# Shaping a minibinder for an ASCH domain protein

The target is an ASCH domain-containing protein from Alphaproteobacteria, and the sequence used here may be a single domain of it. The site is a patch of beta strands and the loops around them. The binder is a 72-residue helical minibinder.

Target sequence: MVAYNFKPRFVEPIALGAKAQTIRAHRGITNQGRHARPGEPLQLYTGMRTRHCKLIGRTTCESVDRIVLTLPSLAQRPSVILTNSAGTVIEDTDDPGKLDAFARRDGFRDFDDMAAFWRAEHPDVWVFSGVVIRWPPFQNLDALDPARAA

Starting binder: SLPRGSYASPREAYRNFAELDEATRRGFIRPFRRIARQRGVEAELERELDRSEEAGAAAMRRLYDRAEAEAQ

Co-folded model of the target and the binder:
């Protein structure tokens, strides 16, 4: 079982099934533990390690793919490269329409929204290497109700 | 903060480029090839990438620093 924390903006898209993936840095050289593997239970939280900690939902890891996300500052197009666990490149794109679609799957309005969020969180990052952890979309409307969130 | 080698920026990545896996290196090199092509130095970059990982990283750093200075 692996737990993941989310910023408040992602609670609603996750609880409505619009967001069914998360991008995370590689692990395995830190004390954070490992990432989930396909078939493992997931616990999705907001406000972890605070008094406002809430469970958004429980689900199961469906896949873990490698991502290389490029956000250049030198008049170059951004890009996404996705590689599955078998080593096959399943997406390699700098097409604006495909980048928008990827960003929407990650719970953003479009790729510009995702890029702005990323640059605010990681102002010096050009190239990010990590994983995309995916789960089957689910709904948990109780997570959106303040009277029932616990 | 992110673990070394799991999070590549141009300044960090060229210092530990050899520690990146193949897929990460390919994604990292891609924007540098575009910049090198725009500046007419693609053959130089490819020669340095072929020489060694260290030579390639040094060539990418020089290209990045030049491009960053020009974008200012």
């Amino acid at each position: 079982m692996v737990a993941y924390n989310f910023k408040p903006r992602f609670v609603e898209p996750i609880a409505l099934g619009a967001k069914a993936q998360t991008i995370r840095a590689h692990r395995g050289i830190t004390n954070q533990g490992r990432h989930a593997r396909p078939g493992e239970p997931l616990q999705l939280y907001t406000g972890m390690r605070t008094r406002h900690c809430k469970l958004i939902g429980r689900t199961t890891c469906e896949s873990v793919d490698r991502i290389v996300l490029t956000l250049p500052s030198l008049a170059q197009r951004p890009s996404v490269i996705l590689t599955n666990s078998a080593g096959t490149v399943i997406e390699d794109t700098d097409d604006p329409g495909k980048l928008d679609a990827f960003a929407r799957r990650d719970g953003f309005r479009d790729f510009d929204d995702m890029a702005a969020f990323w640059r605010a969180e990681h102002p010096d990052v050009w190239v990010f290497s990590g994983v995309v952890i995916r789960w089957p979309p689910f709904q948990n409307l109780d997570a959106l109700d303040p009277a029932r969130a616990a | 903060s992110l673990p070394r080698g799991s999070y590549a920026s141009p300044r960090e990545a060229y210092r530990n480029f050899a520690e990146l896996d193949e897929a990460t290196r390919r994604g990292f090199i891609r924007p540098f090839r575009r910049i090198a092509r725009q500046r007419g130095v693609e053959a130089e970059l490819e020669r340095e990438l072929d020489r060694s990982e260290e030579a390639g990283a040094a060539a990418m750093r020089r290209l990045y620093d030049r491009a960053e200075a020009e974008a200012q």

Every structure and binding outcome here is a computer prediction, with nothing measured in a lab.

At the start, binder helix 2 lies against target residues T70, S79 and V127. Binder P10, P31, F32 and Y64 gather around target W126, while salt bridges reach target R66, D92 and D94. Each trial makes one or two replacements in the baseline, the highest-ranking binder so far, and they carry forward only if the variant ranks higher.

## The charged contacts

What does D21L do in the binder loop before helix 2? It ranks lower than the baseline. The aspartate forms a salt bridge with target R66, and leucine is similar in size but uncharged. Losing that pairing is a plausible cost, though the variant's placement is too uncertain to show what leucine does instead.

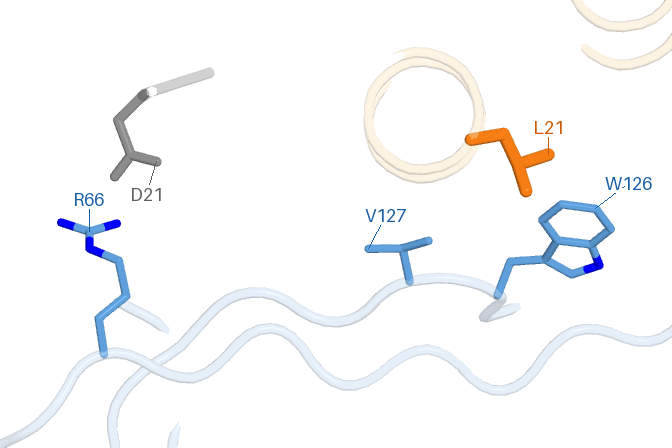
D21L laid onto the baseline pose, with the old side chain in gray, the new one in orange, and target R66, W126 and V127 in blue. The close-ups each come from a single predicted structure, whose polar contacts are dashed; the text goes by what most predictions agree on, which may be fewer bonds.

How does R30K fare in helix 2? This variant ranks lower. Binder R30 rests against target S79 and pairs with target D92, whereas the lysine version has no dependable docking arrangement. Since lysine keeps the positive charge, arginine's reach and its flat, hydrogen-bonding tip probably matter as well.

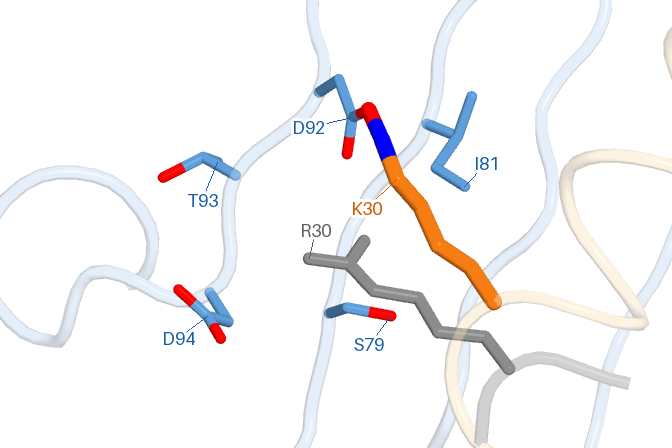
R30K beside target S79, I81 and D92.

What about R34F, one turn further along? The replacement lowers the ranking. Binder R34 makes a salt bridge with target D94, which a phenyl ring cannot reproduce. The new contacts are unclear, but an oily ring would seem a poor neighbor for an acidic loop residue.

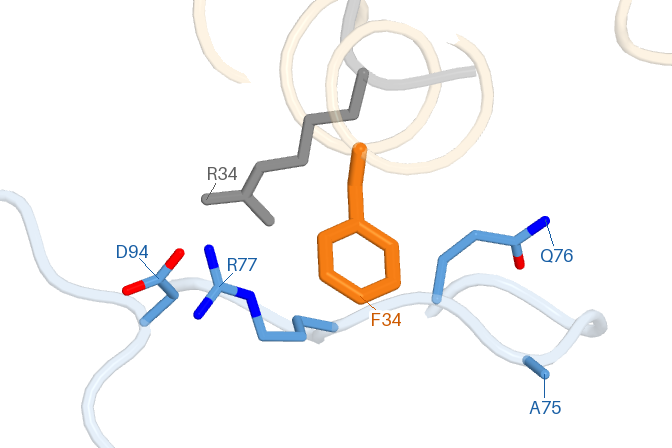
R34F with target Q76, R77 and D94.

## The N-terminal loop

What happens with Y7P in the binder's opening loop? It ranks below the baseline. The tyrosine only grazes target V125, V127, F128 and S129, and the proline variant cannot be placed reliably. Proline removes the aromatic ring, restricts the backbone and lacks an amide hydrogen, any of which might disturb the loop's fit.

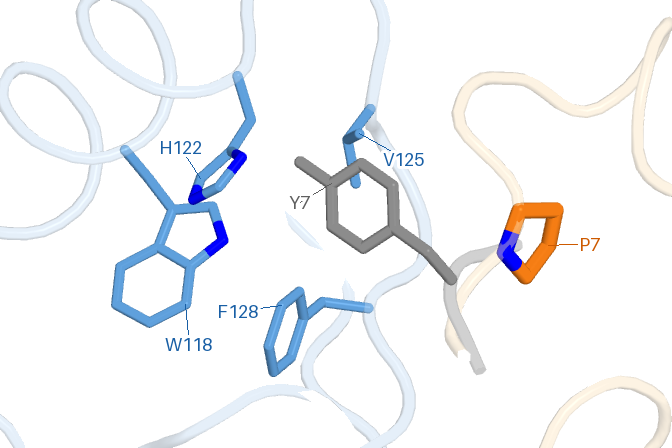
Y7P near target H122, V125 and F128.

Where does S9L land, just before helix 1? It ranks lower. Binder S9 makes light contact with target D124 and W126. A small polar residue may suit the spot beside that aspartate better than a bulky hydrocarbon, although there is no trustworthy leucine complex to check this against.

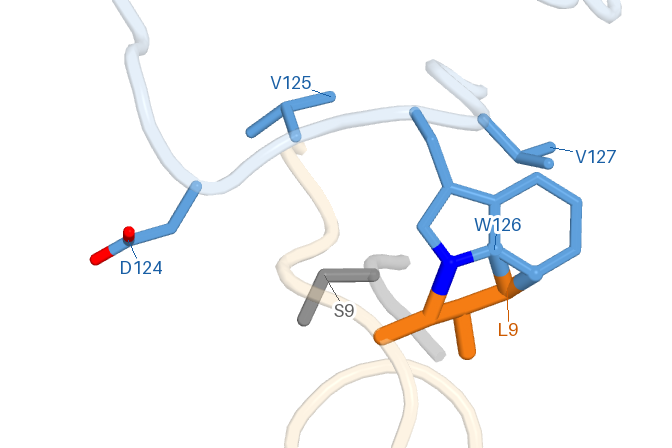
S9L alongside target D124, V125, W126 and V127.

## Along helices 1 and 2

What comes of trimming a helix 2 side chain with I35V? The design ranks lower. Binder I35 leans on target Q76, and valine keeps the branched shape with one carbon fewer. It may fall short of the glutamine, but its position on the target is unresolved.

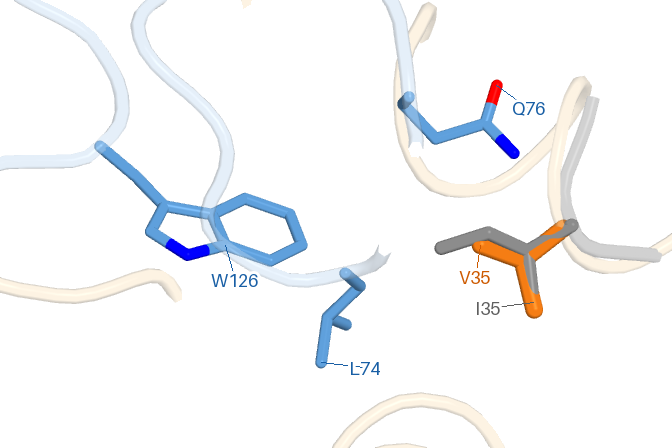
I35V laid onto the baseline pose, with target L74, Q76 and W126.

And what of enlarging it with I35F? This ranks lower too, again without a reliable complex. With both a smaller and a larger hydrophobic residue falling behind, isoleucine's particular shape seems to suit the surface at target Q76.

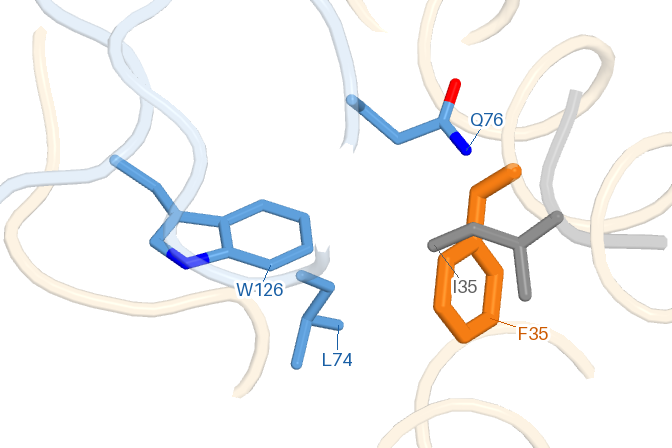
I35F overlaid on the baseline pose near target L74, Q76 and W126.

How do Y14F in helix 1 and A23V in helix 2 do together? The pair ranks higher and becomes the new baseline. Binder position 14 has no lasting target contact with either ring. At position 23, alanine merely brushes target R66 and V68, while valine settles against target V68 and I81, and binder R26 now meets I81 too. Covering this hydrophobic strand surface is a reasonable explanation, though neither replacement is tested alone.

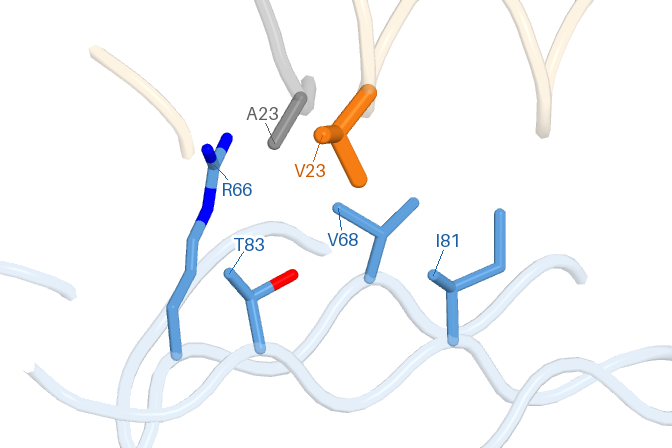
A23V with target R66, V68, I81 and T83.

## Across the binder's contact face

What follows from combining D21S with Y64N in helix 4? The variant ranks far lower than the new baseline, and its placement is uncertain. Serine lacks the charge that pairs binder D21 with target R66, and asparagine lacks the ring that binder Y64 lays against target L74 and W126. Either loss, or both, could account for the drop.

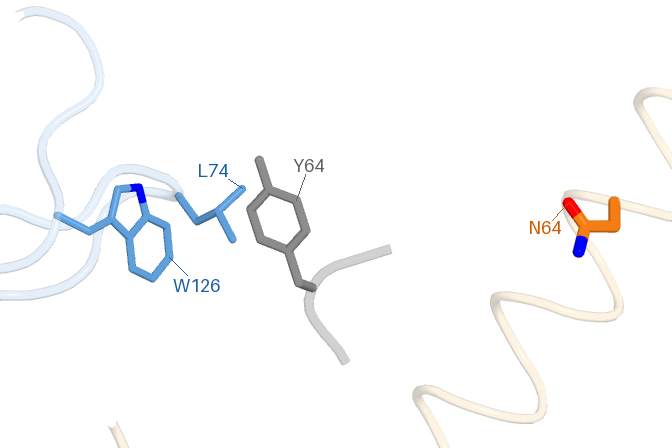
Y64N laid onto the baseline pose beside target L74 and W126.

What is the effect of R30M with A67L? Together they rank lower. Methionine keeps much of the length binder R30 offers to target S79 but cannot form its salt bridge with target D92. In helix 4, leucine adds bulk where alanine just reaches target L74. With no dependable complex, the missing charge is only one candidate cause.

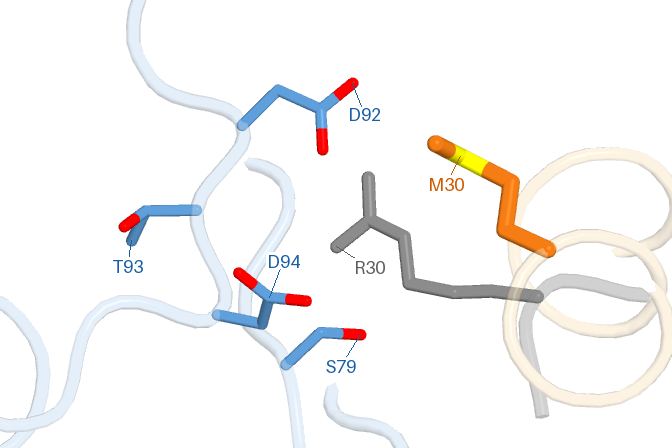
R30M overlaid on the baseline pose, with target S79, D92 and D94.

How does the binder respond to Y7Q and Y64R? It ranks far lower, with no clear docking arrangement. Binder Y7 lightly touches target V125 and V127, and binder Y64 sits against target L74 and W126. Both rings give way to flexible polar chains, and arginine's charge may be ill suited to that hydrophobic patch.

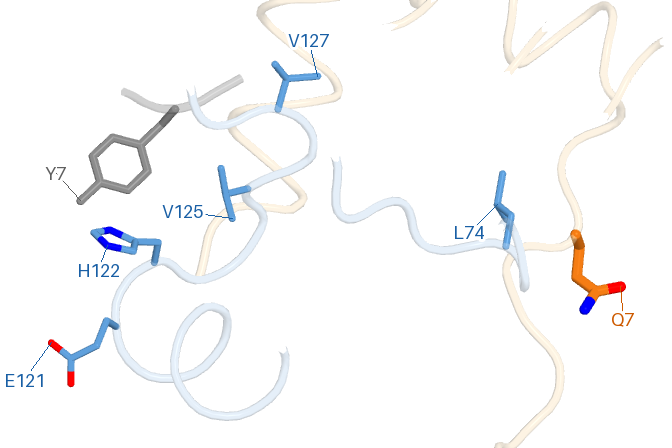
Y7Q laid onto the baseline pose near target H122, V125 and V127.

What about S6M in the opening loop with P10L in helix 1? This pair ranks far below the baseline. Binder S6 skims target A25, H26 and the stretch around F128, while binder P10 rests on target W126. The larger side chains might crowd this close approach, or losing proline might loosen the start of the helix. The variant's structure is too uncertain to tell.

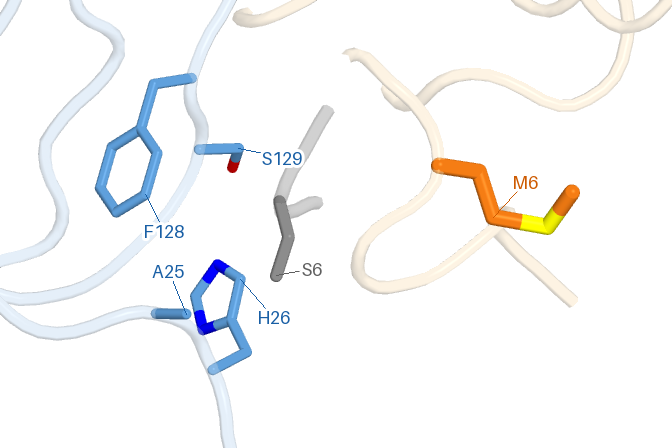
S6M overlaid on the baseline pose, with target A25, H26, F128 and S129.

Where does R30N rank? It comes out lower. Asparagine trades arginine's contact with target S79 for one with I81, and the salt bridge to target D92 becomes a hydrogen bond. The binder shifts: its V23 leaves target V68 and I81 for T83, and its R26 loses I81. Binder R34 now pairs with target D92 and binder T24 hydrogen-bonds to target S129, but these gains apparently do not repay the losses.

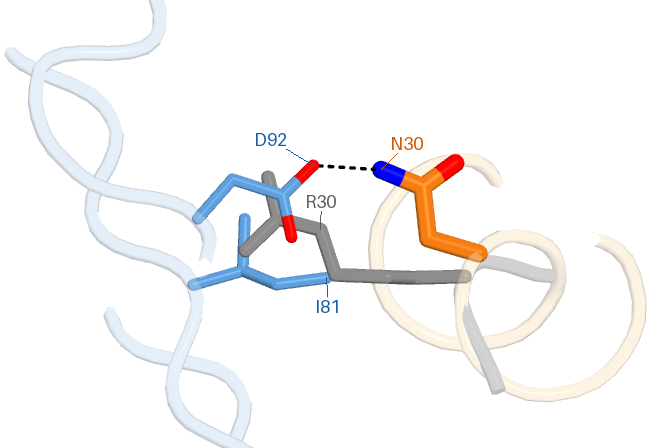
R30N with target I81 and D92, the baseline binder laid onto the new pose.

What do Y7S and Y64L do together? They rank far lower, leaving the binder's position in doubt. Serine offers little surface where binder Y7 grazes target V125 and V127. Leucine keeps position 64 hydrophobic but may not match a broad ring against target L74 and W126. Since Y64 never changes alone, its importance remains an inference.

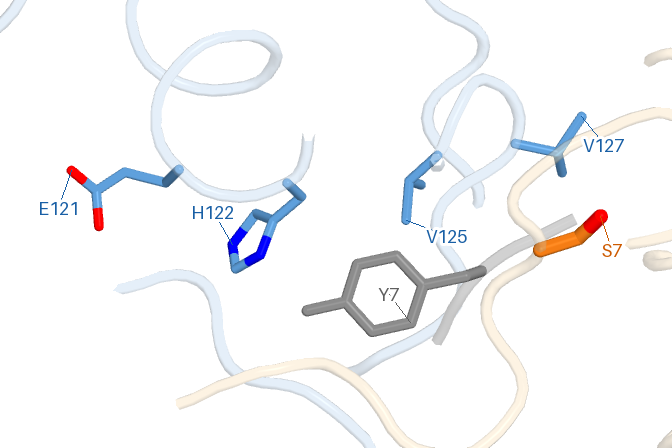
Y7S beside target E121, H122, V125 and V127.

How does G5Q fare alongside D21Y? The result is a far lower ranking and no reliable complex. Binder G5 lies lightly against target F128 and S129, where glycine's flexibility may help the loop fit. Tyrosine at binder position 21, like leucine and serine before it, has no negative charge for target R66. The two effects cannot be separated.

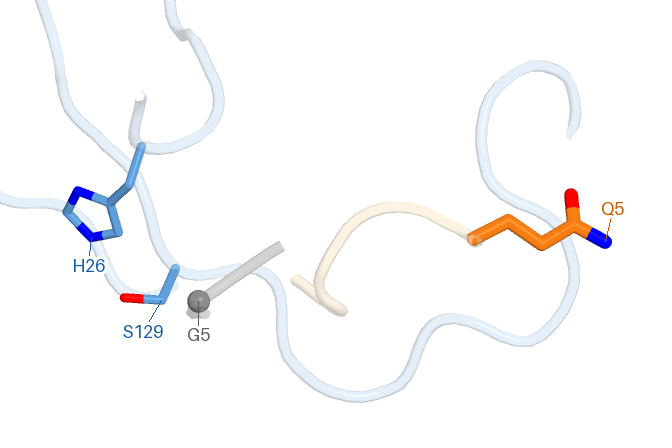
G5Q laid onto the baseline pose near target H26 and S129.

What happens when S6E joins F28Y? The combination ranks lower, and its contacts are uncertain. Glutamate brings length and charge to the spot where binder S6 skims target A25, H26 and F128. In helix 2, tyrosine adds a hydroxyl to the ring resting on target V127, which could be costly if buried without a partner.

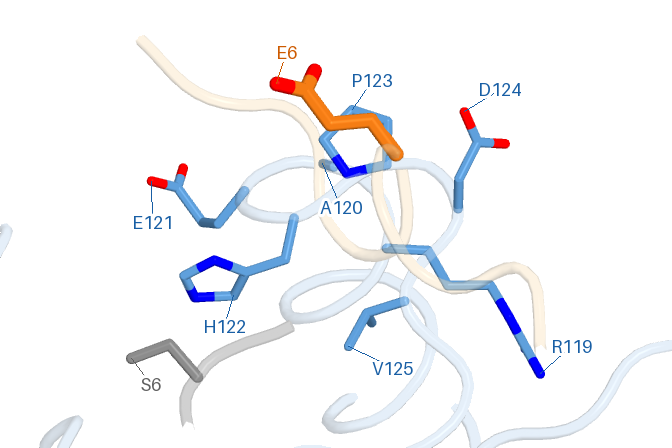
S6E overlaid on the baseline pose, with target residues R119 through V125.

## The loop backbone and the middle of helix 2

What does A8F do in the opening loop? It ranks far higher and is carried forward into the baseline. Alanine and phenylalanine both make backbone-to-backbone hydrogen bonds with target W126 and V127. The gains appear at binder S6, which now nestles against target A25 and F128 and hydrogen-bonds to the backbone of target H26. The ring's own contacts do not explain the result, but it may steady the loop in a shape that fits more closely.

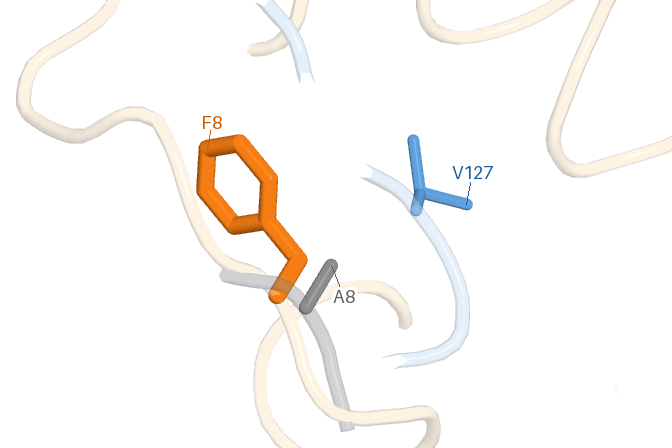
A8F next to target V127.

How does G27L fare in helix 2? It ranks far lower than this baseline. Glycine's backbone hydrogen-bonds to target T70, while leucine instead presses against target V68, T70, S79 and I81. Meanwhile binder R26, R30 and P31 lose their packing against target I81, S79 and T70, respectively. The leucine seems to act as a wedge, making its own contacts at its neighbors' expense.

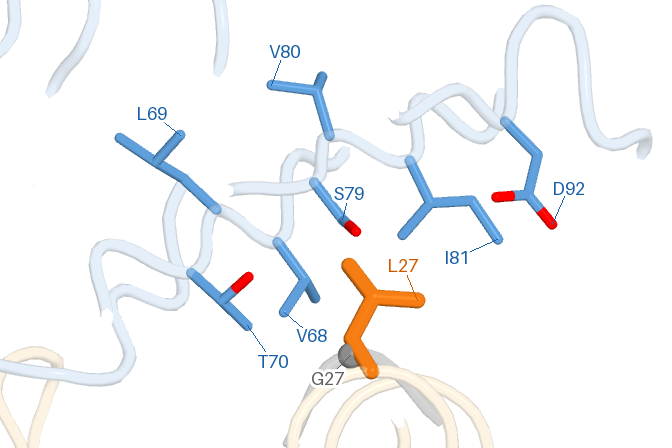
G27L among target V68, T70, S79 and I81.

What comes of R30V? The ranking falls far below the baseline. Arginine lies against target S79, hydrogen-bonds to it and pairs with target D92, whereas valine makes no consistent contact. Binder R26 also loses target I81 and D92. Binder R34 escapes the like charge of target R77, hydrogen-bonds to its backbone and pairs with target D94, which apparently cannot compensate. As with lysine, methionine and asparagine, the likely shortfall is arginine's combination of reach, charge and hydrogen bonding.

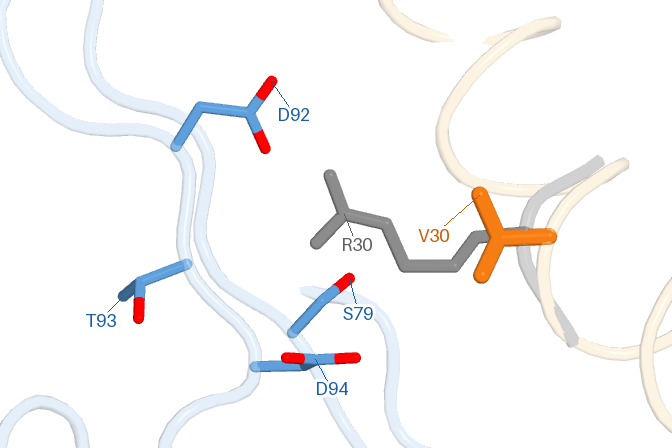
R30V with target S79, D92, T93 and D94.

## The whole interface

The best design carries A8F, Y14F and A23V. It ranks far higher than the starting binder, and its interface is predicted with confidence.

Final binder: SLPRGSYFSPREAFRNFAELDEVTRRGFIRPFRRIARQRGVEAELERELDRSEEAGAAAMRRLYDRAEAEAQ

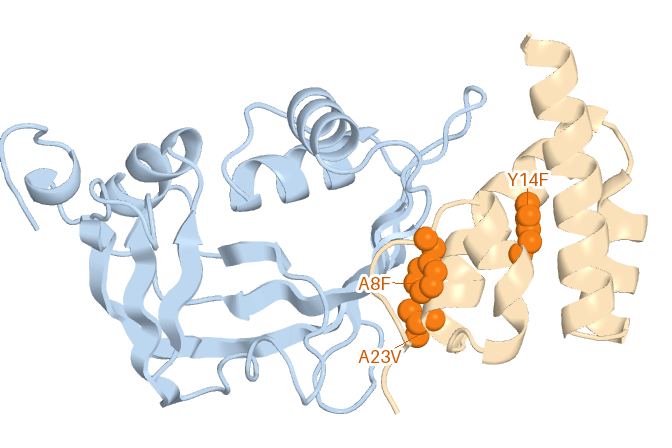
The final complex, with the target in pale blue, the binder in pale orange, and the side chains changed by A8F, Y14F and A23V as orange spheres.

The predictions favor a helix lying close against the target's strands. That means glycine at binder position 27 by target T70, and arginine at 30 to reach target S79 and D92. Valine at 23 covers target V68 and I81, though its benefit is seen only together with Y14F. Aspartate at binder position 21 complements target R66, isoleucine at 35 fits target Q76, and arginine is preferred to phenylalanine at 34.

They also favor an opening loop that bonds to the target's backbone, with phenylalanine at binder position 8, tyrosine at 7 and small polar serines at 9 and probably 6. Ring-shaped side chains cover the hydrophobic surface nearby: binder P10, F32 and Y64 on target W126, and binder F28 on target V127. Support for these rings comes only from contacts and paired replacements.

The changes to avoid are those that neutralize the salt bridges, strip away those rings or add bulk where the helix runs closest to the target. A new side chain can touch more of the target and still weaken predicted binding if its neighbors lose their fit.